# Fitting a minibinder to a four-helix bundle

The surface this binder covers runs from a loop near the start of the target chain, across neighboring helices, to the end of the last helix, mixing hydrophobic and charged side chains. The target is a four-helix bundle protein from Acidobacteriota, possibly one domain of a larger protein, and the binder is a helical minibinder of 83 residues. All structures and effects on binding here are computed by a model, and none is measured at the bench.

Target sequence: MAERSGPVRKYTDLLVYKQAYRLALEVSKLTRTFPRHEQYELGRQLRACSRSVGANIVEGWAKRNSAAEFKRHLVIASGECAETKYWLDLACDEGLAPRSQCETLKGEYSKLGMMIHNLWKEWRKLG

Starting binder: MESEAETILRALRAYARKTNDEDVRRNIILFLAEFESQAADREDKEEVAREVRRHLDEALSTGKPDGLVEFLARRLAEFRELS

Folding the sequences together gives this model.
Amino acid sequence: MAERSGPVRKYTDLLVYKQAYRLALEVSKLTRTFPRHEQYELGRQLRACSRSVGANIVEGWAKRNSAAEFKRHLVIASGECAETKYWLDLACDEGLAPRSQCETLKGEYSKLGMMIHNLWKEWRKLG
Amino acid sequence: MESEAETILRALRAYARKTNDEDVRRNIILFLAEFESQAADREDKEEVAREVRRHLDEALSTGKPDGLVEFLARRLAEFRELS
């Protein structure tokens, strides 16, 4: 069995994971400012999507010896980024969050989606 | 004609395709993905590419990728700190 010689050996070393985790915490913080009923409604949806990004990265990394499986989870994680942006738009349009904060988070999820796509692309070529 | 950085990164990718060391290949994949994700915002991308070239040339001349892998890992850690 080949020994790992590279420094990246666990999912916590992945930039896409670190960003997904940080953003999930920021989304959680935002949803705690919603009226209580919305924390359990729209806030719950928003948190679920934001948390699913990191969860899929972790599961995909665990299965990375199958390039197809890692890539599949990266596609799912990218979709969850897009869904998180949808819920952010809705939260802003319903007056639950300031527009500037929603636009900032949407930009961050757009960047995360691009990072996930670039990882998927390079893994497809070389993985 | 593509930039010096693009030429160097293509050479790095070619090295990754030929290596039998899965961990070396995976570290290169991660570096390429992260460098591409930040390339538009980087002010030092040509300098980083020249460092890659230096380490890649060493790996090719010695047959030992250890220095290259260590360098790429260091730059990956820096990407994580700036994010």

Each round makes one or more swaps in the binder and compares the result with the baseline, the best design up to that point.

## S83L

What happens when the binder's last residue changes from serine to leucine?

Computed binding goes up, and S83L enters the baseline. The serine only grazes the target's L15, Q19 and R22. Leucine rests against L15 and Q19 and makes a backbone hydrogen bond to R22, while the binder's L76 and F79 also settle onto L15. Covering that target leucine with hydrophobic side chains probably explains the gain.

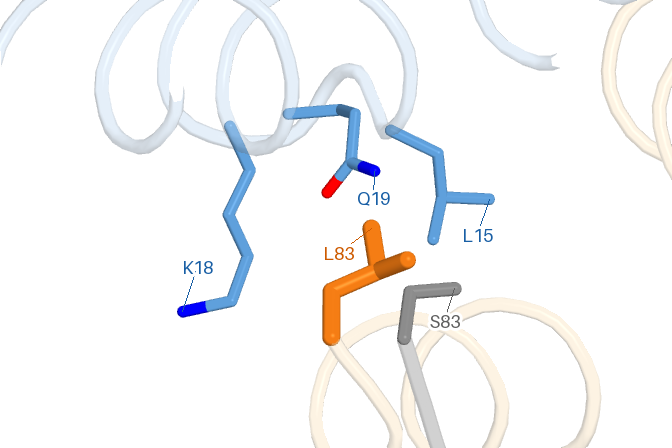
S83L beside the target's L15, K18 and Q19, with the old side chain in gray, the new one in orange and target residues in blue. Only one of the repeated predictions is pictured each time, with dashes for its possible hydrogen bonds; the discussion ignores those that don't recur across predictions.

## R26W/Q38I/R80A

How does the design fare with two swaps in helix 2 and one in helix 4?

It scores far above the baseline, and all three swaps carry forward. The binder's R26 hydrogen-bonds to the target's N65 but sits near R64, another positive charge. Tryptophan removes that likely repulsion, keeps the packing on R64 and W123, and adds the target's aromatic W61 and F70.

The binder's I38 makes only faint contact, and its A80 stays against the target's L15 while giving up the arginine's hydrogen bond to the D13 backbone. Position 26 offers an appealing explanation, but no swap is isolated here.

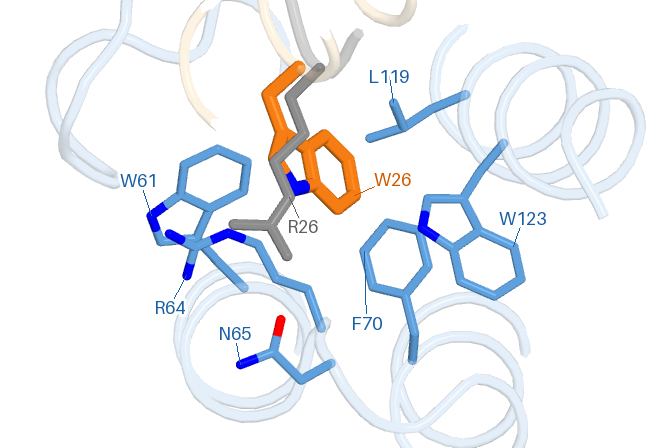
R26W among the target's W61, R64, N65, F70, L119 and W123.

## A16L/R17S/A33N

What follows from changing two neighbors in helix 1 along with an alanine in helix 2?

The design is far less likely to bind, by the model, and the swaps are dropped. In the baseline, the binder's A16 touches the target's L126, R17 hydrogen-bonds to the K125 backbone, and A33 nestles against N118, L119 and E122. The variant cannot be placed reliably on the target. Crowding by leucine or asparagine and the loss of arginine's reach are all possible causes.

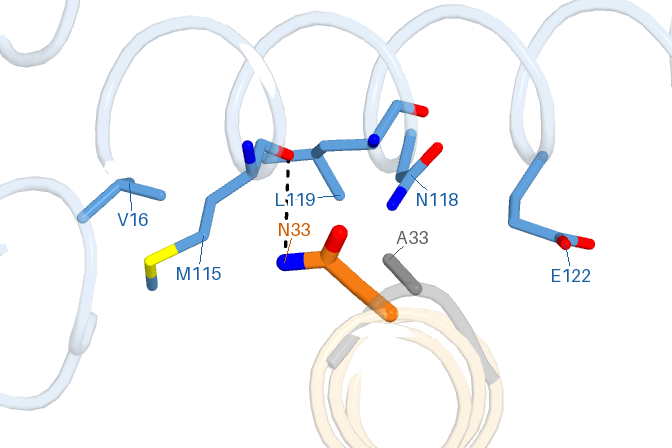
A33N with the target's V16, M115, N118, L119 and E122.

## A80V

How does valine compare with alanine at position 80 in helix 4?

It scores far below, so alanine stays. Both touch the target's L15, but with valine the binder's L83 loses its hold on L15, S37 leaves the target's M115, and R25 leaves L126. Valine branches right beside the backbone, unlike alanine or the original arginine, and may nudge the binder out of position.

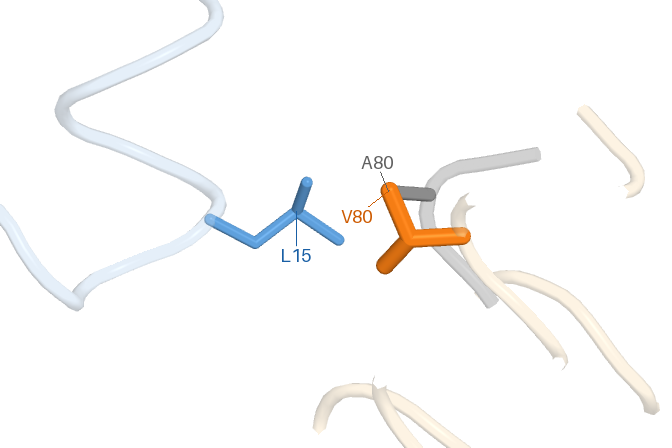
A80V next to the target's L15.

## L30V

What does shortening a leucine in the middle of helix 2 do?

The model finds the design more likely to bind, and L30V joins the baseline. Valine lies against the target's V8 and L14 just as leucine does, while a salt bridge between the binder's D23 and the target's R9 disappears. The smaller side chain may fit more comfortably, but the contacts do not explain the gain.

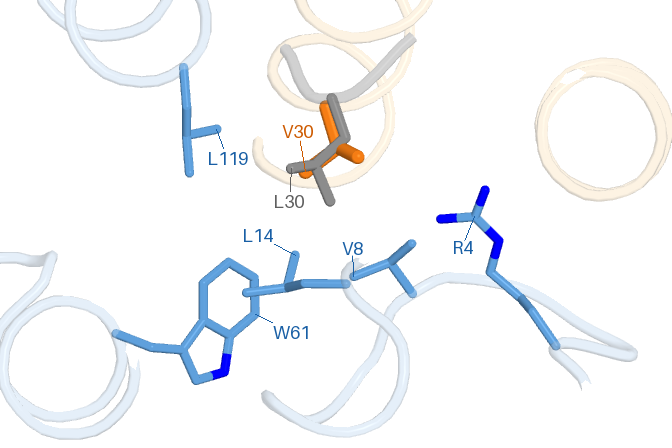
L30V with the target's R4, V8, L14, W61 and L119.

## E36G/A77K/L83F

How does a glycine in helix 2 combine with a lysine in helix 4 and a terminal phenylalanine?

Computed binding goes down, and the baseline stands. The binder's F83 reaches beyond the target's L15 and Q19 to K111 and M115, though its S37 loses M115. Glycine gives up E36's salt bridge to the target's K121 and may loosen the helix, and K77 finds no lasting partner. The swaps cannot be separated, but wider contact at the tail is not enough for this set.

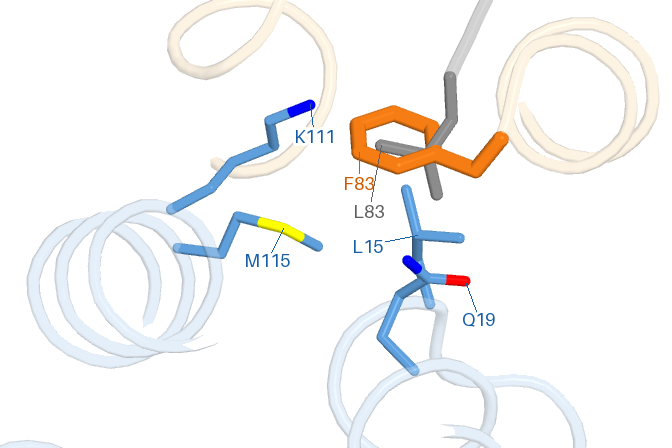
L83F beside the target's L15, Q19, K111 and M115.

## R13E/E34F/S37D

What comes of rearranging the charges along helices 1 and 2?

This variant scores far below the baseline and is set aside. The binder's R13 forms a salt bridge with the target's E122, so glutamate replaces an attraction with a pair of like charges. The binder's F34 trades the target's R4 salt bridge and L15 contact for packing on M115. Its D37 pairs with the target's K111 but loses serine's hydrogen bond to N118. The charge reversal is a plausible cause, though it is not tested alone.

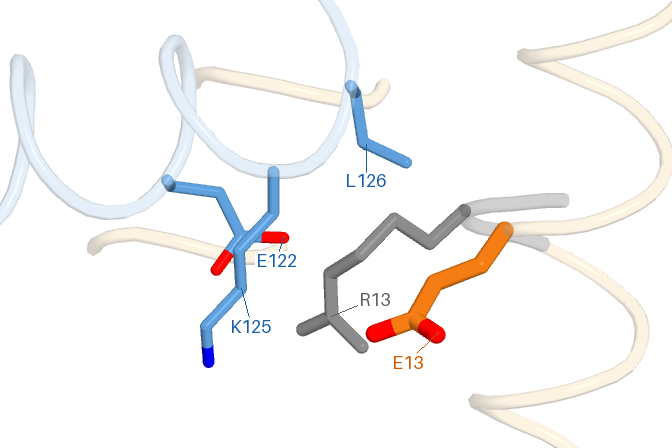
R13E near the target's E122, K125 and L126.

## W26I

What if position 26 holds an isoleucine?

Computed binding is essentially unchanged, and the baseline keeps its tryptophan. Isoleucine holds on to the target's W61 and adds V8, but no longer packs against R64, F70 or W123. A new salt bridge from the binder's E22 to the target's R64 may compensate. An aromatic ring therefore seems optional here.

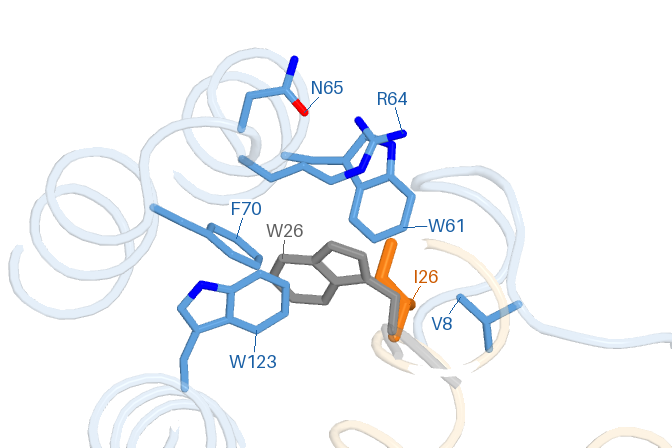
W26I with the target's V8, W61, R64, N65, F70 and W123.

## A33K

How does the design respond to lysine at position 33 in helix 2?

Computed binding falls steeply, and the swap is discarded. Alanine sits tight against the target's N118, L119 and E122, whereas with lysine the model finds no dependable arrangement of the two proteins. A positive charge near E122 looks attractive on paper, but there is probably no room for the long side chain that carries it.

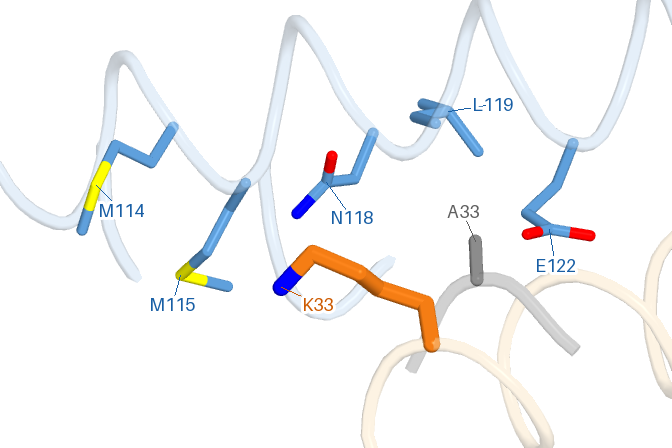
A33K with the target's M114, M115, N118, L119 and E122.

## I29M

What is the effect of exchanging one hydrophobic residue for another at position 29 in helix 2?

Methionine scores far below isoleucine, which stays. Both lie against the target's E122, W123 and L126, but with methionine the binder's R13 and A16 come away from L126. Isoleucine's stiffer, branched shape may help seat the end of the target helix against binder helix 1.

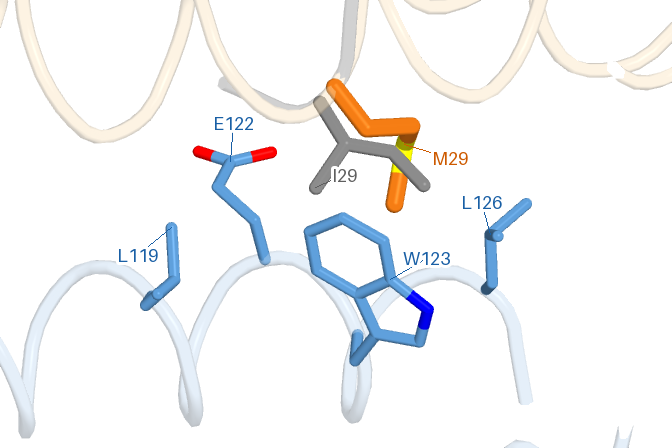
I29M against the target's L119, E122, W123 and L126.

## F79Y

What does adding a hydroxyl to the phenylalanine in helix 4 do?

By the model, the design becomes less likely to bind, so F79 remains. Phenylalanine just brushes the target's L15, and tyrosine makes no consistent contact with the target. So small a change at the interface leaves the result largely unexplained.

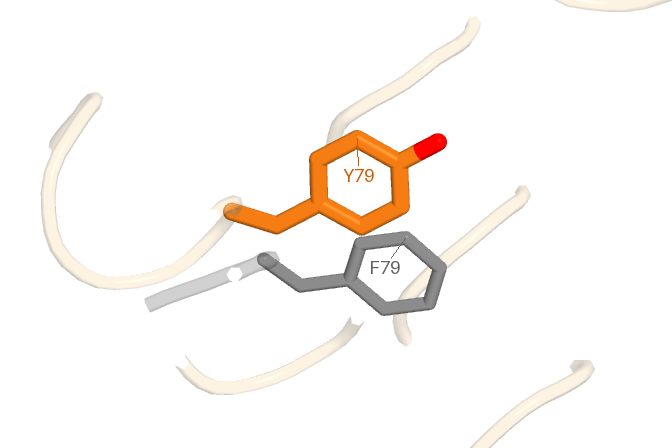
F79Y, with no target residue near enough to be drawn.

## R17W

How does tryptophan do in place of the arginine at position 17 in helix 1?

Computed binding drops sharply, and arginine is kept. The binder's R17 hydrogen-bonds to the backbone of the target's K125 and L126, where a helix end leaves carbonyl groups exposed. Tryptophan leans on L126 without making those bonds. The binder's R25 also loses L126, and its A73 loses the target's P7.

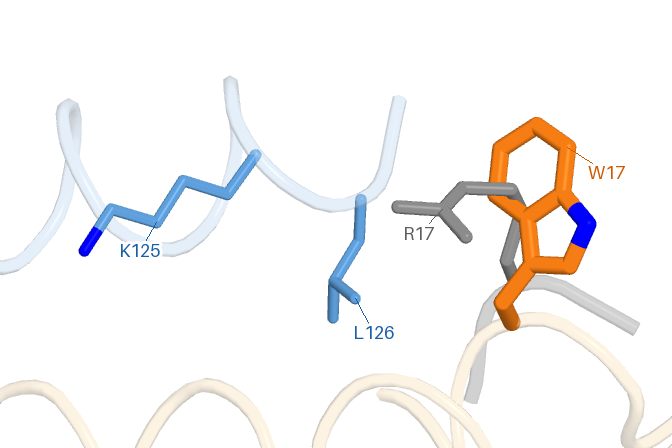
R17W beside the target's K125 and L126.

## R17V

And what about a small hydrophobic residue at the same position?

Valine also scores far below the baseline and is dropped. Like tryptophan, it touches the target's L126 and forfeits the backbone hydrogen bonds. Since large and small replacements fare alike, the likely issue is the loss of arginine's long, positively charged hydrogen-bond donor.

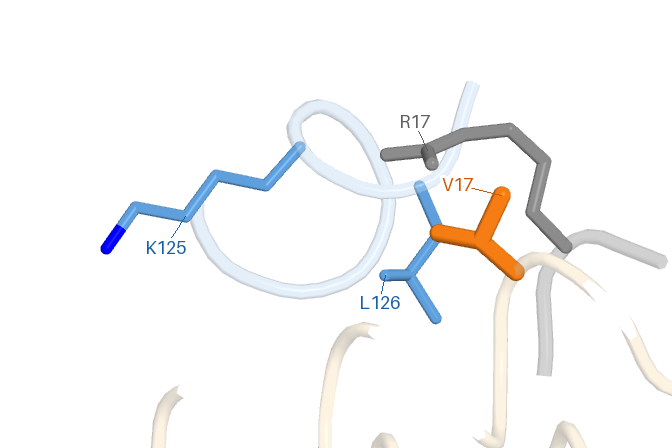
R17V beside the target's K125 and L126.

## A39V/E58R/L76R

What happens with one swap each in helices 2, 3 and 4?

The design scores above the baseline, and all three are adopted. Binder positions 39 and 58 have no regular contact with the target before or after. At 76, leucine's contacts with the target's R4 give way to an arginine hydrogen bond with the D13 backbone. The binder's V30 also gains the target's W61, while its E36 loses the K121 salt bridge but moves clear of the like-charged E122. The new hydrogen bond may help, though the credit belongs to the set.

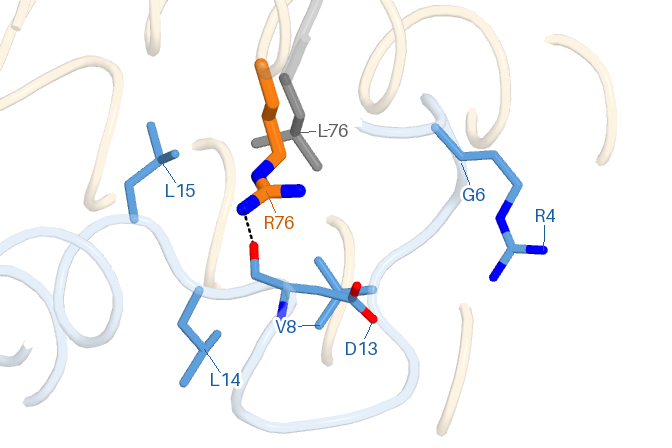
L76R with the target's R4, G6, V8, D13, L14 and L15.

## R74M

What changes when another helix 4 arginine becomes methionine?

The design scores about level with the baseline, which retains R74. Arginine only skims the target's S5, and methionine has no stable contact. This position appears to lie outside the working interface.

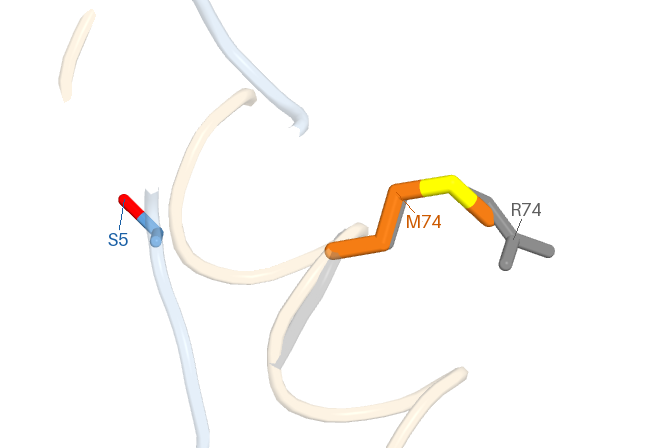
R74M near the target's S5.

## W26F/A73G/R76M

How does a smaller ring at 26 fare alongside two swaps in helix 4?

Computed binding declines, and none of the swaps is kept. Phenylalanine retains all of tryptophan's target partners and adds V8 and L14. However, glycine loses the binder's A73 packing on the target's G6 and P7, and methionine cannot make R76's hydrogen bond to the D13 backbone. The binder's R17 also loses its backbone bonds. These losses may outweigh the extra packing, but no single swap can be blamed.

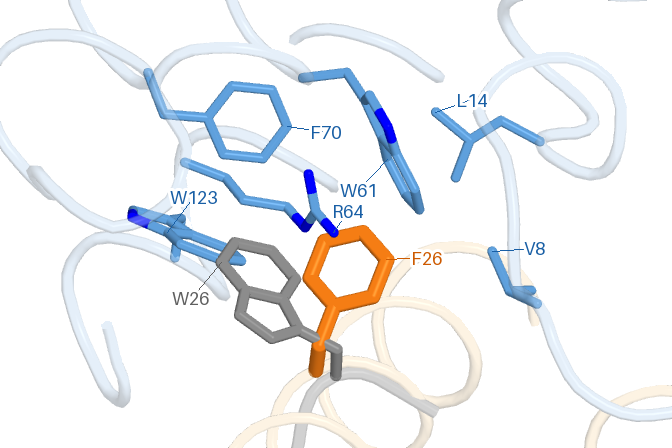
W26F among the target's V8, L14, W61, R64, F70 and W123.

## W26D/I38N/A73G

What if two polar residues enter helix 2, again with glycine at 73?

The variant is less likely to bind, by the model, and the baseline holds. Aspartate forms a salt bridge with the target's R64 and still touches W61, but leaves F70 and W123. The binder's N38 and G73 make only glancing contacts, and helix 1 loosens its grip on the target's L126. A73G is shared with the previous round, which makes it a suspect without proving it responsible.

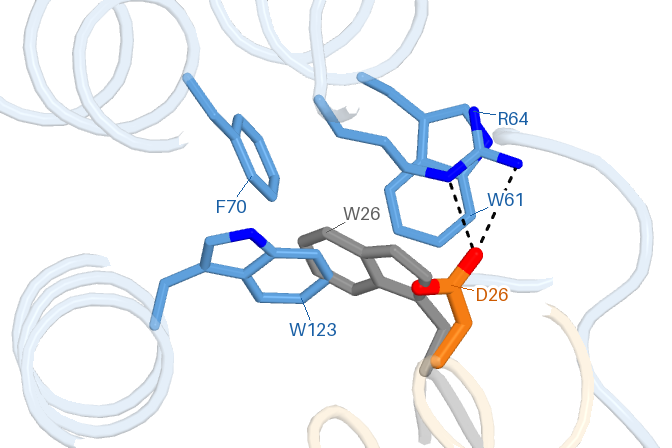
W26D with the target's W61, R64, F70 and W123.

## L32I/S37Q/A80V

How do two modest changes in helix 2 combine with valine at 80?

Together they score far below the baseline and are discarded. The binder's I32 touches the target's E122 as leucine does. Glutamine keeps the target's M115 but loses serine's hydrogen bond to N118, and V80 hardly reaches L15. A80V causes a large drop by itself in an earlier round, so it could account for much of this one.

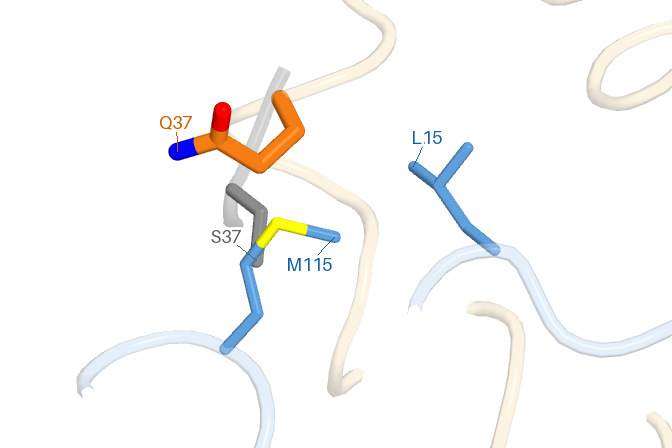
S37Q with the target's L15 and M115, the old binder being laid onto the new pose.

## A33V

What does the step from alanine to valine do at position 33?

Computed binding goes down by a wide margin, so alanine remains. Valine meets the same target residues, N118, L119 and E122, but the binder's I29 loses E122 and W123, and its R17 loses the hydrogen bond to L126. Even this small addition probably wedges the helices apart, consistent with the lysine and asparagine variants.

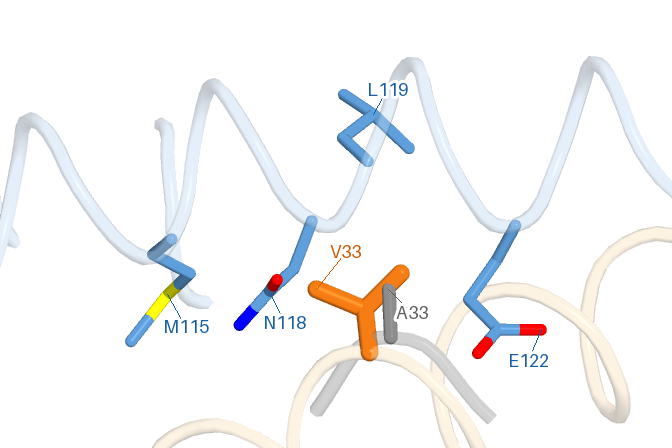
A33V against the target's M115, N118, L119 and E122.

## The design as a whole

The best design carries R26W/L30V/Q38I/A39V/E58R/L76R/R80A/S83L. It scores far above the starting binder, and the model is confident in its interface.

Final binder: MESEAETILRALRAYARKTNDEDVRWNIIVFLAEFESIVADREDKEEVAREVRRHLDRALSTGKPDGLVEFLARRRAEFAELL

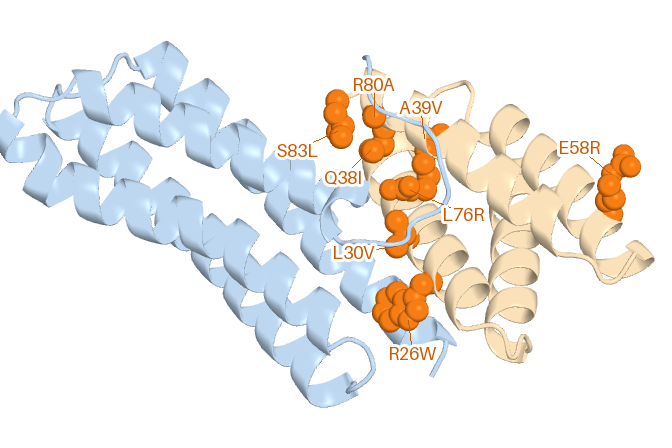
The whole final complex, with the target in pale blue, the binder in pale orange and side chains that differ from the start as orange spheres.

## What does this target want from a binder?

The predictions favor a close fit of binder helix 2 against the target's last helix, with alanine at 33 facing N118, L119 and E122, and isoleucine at 29 facing W123 and L126. Farther along, they favor a hydrophobic residue at binder position 26 near the target's W61, where tryptophan and isoleucine do about equally well, and a compact valine at 30 against V8 and L14. Around the target's L15, they favor alanine at binder position 80 and leucine at 83.

Among polar contacts, the clearest predicted preference is arginine at binder position 17, bonding to the backbone at the end of the target's last helix. The best design also pairs its R13 with the target's E122, S37 with N118 and R76 with the D13 backbone, and rests A73 on G6 and P7, though these positions are only varied in combination.

The predictions argue against anything larger than alanine at binder position 33, valine at 80, methionine at 29, tyrosine at 79 and hydrophobic replacements at 17. A swap that keeps its own contacts can still lower computed binding, apparently by pushing its neighbors off the target.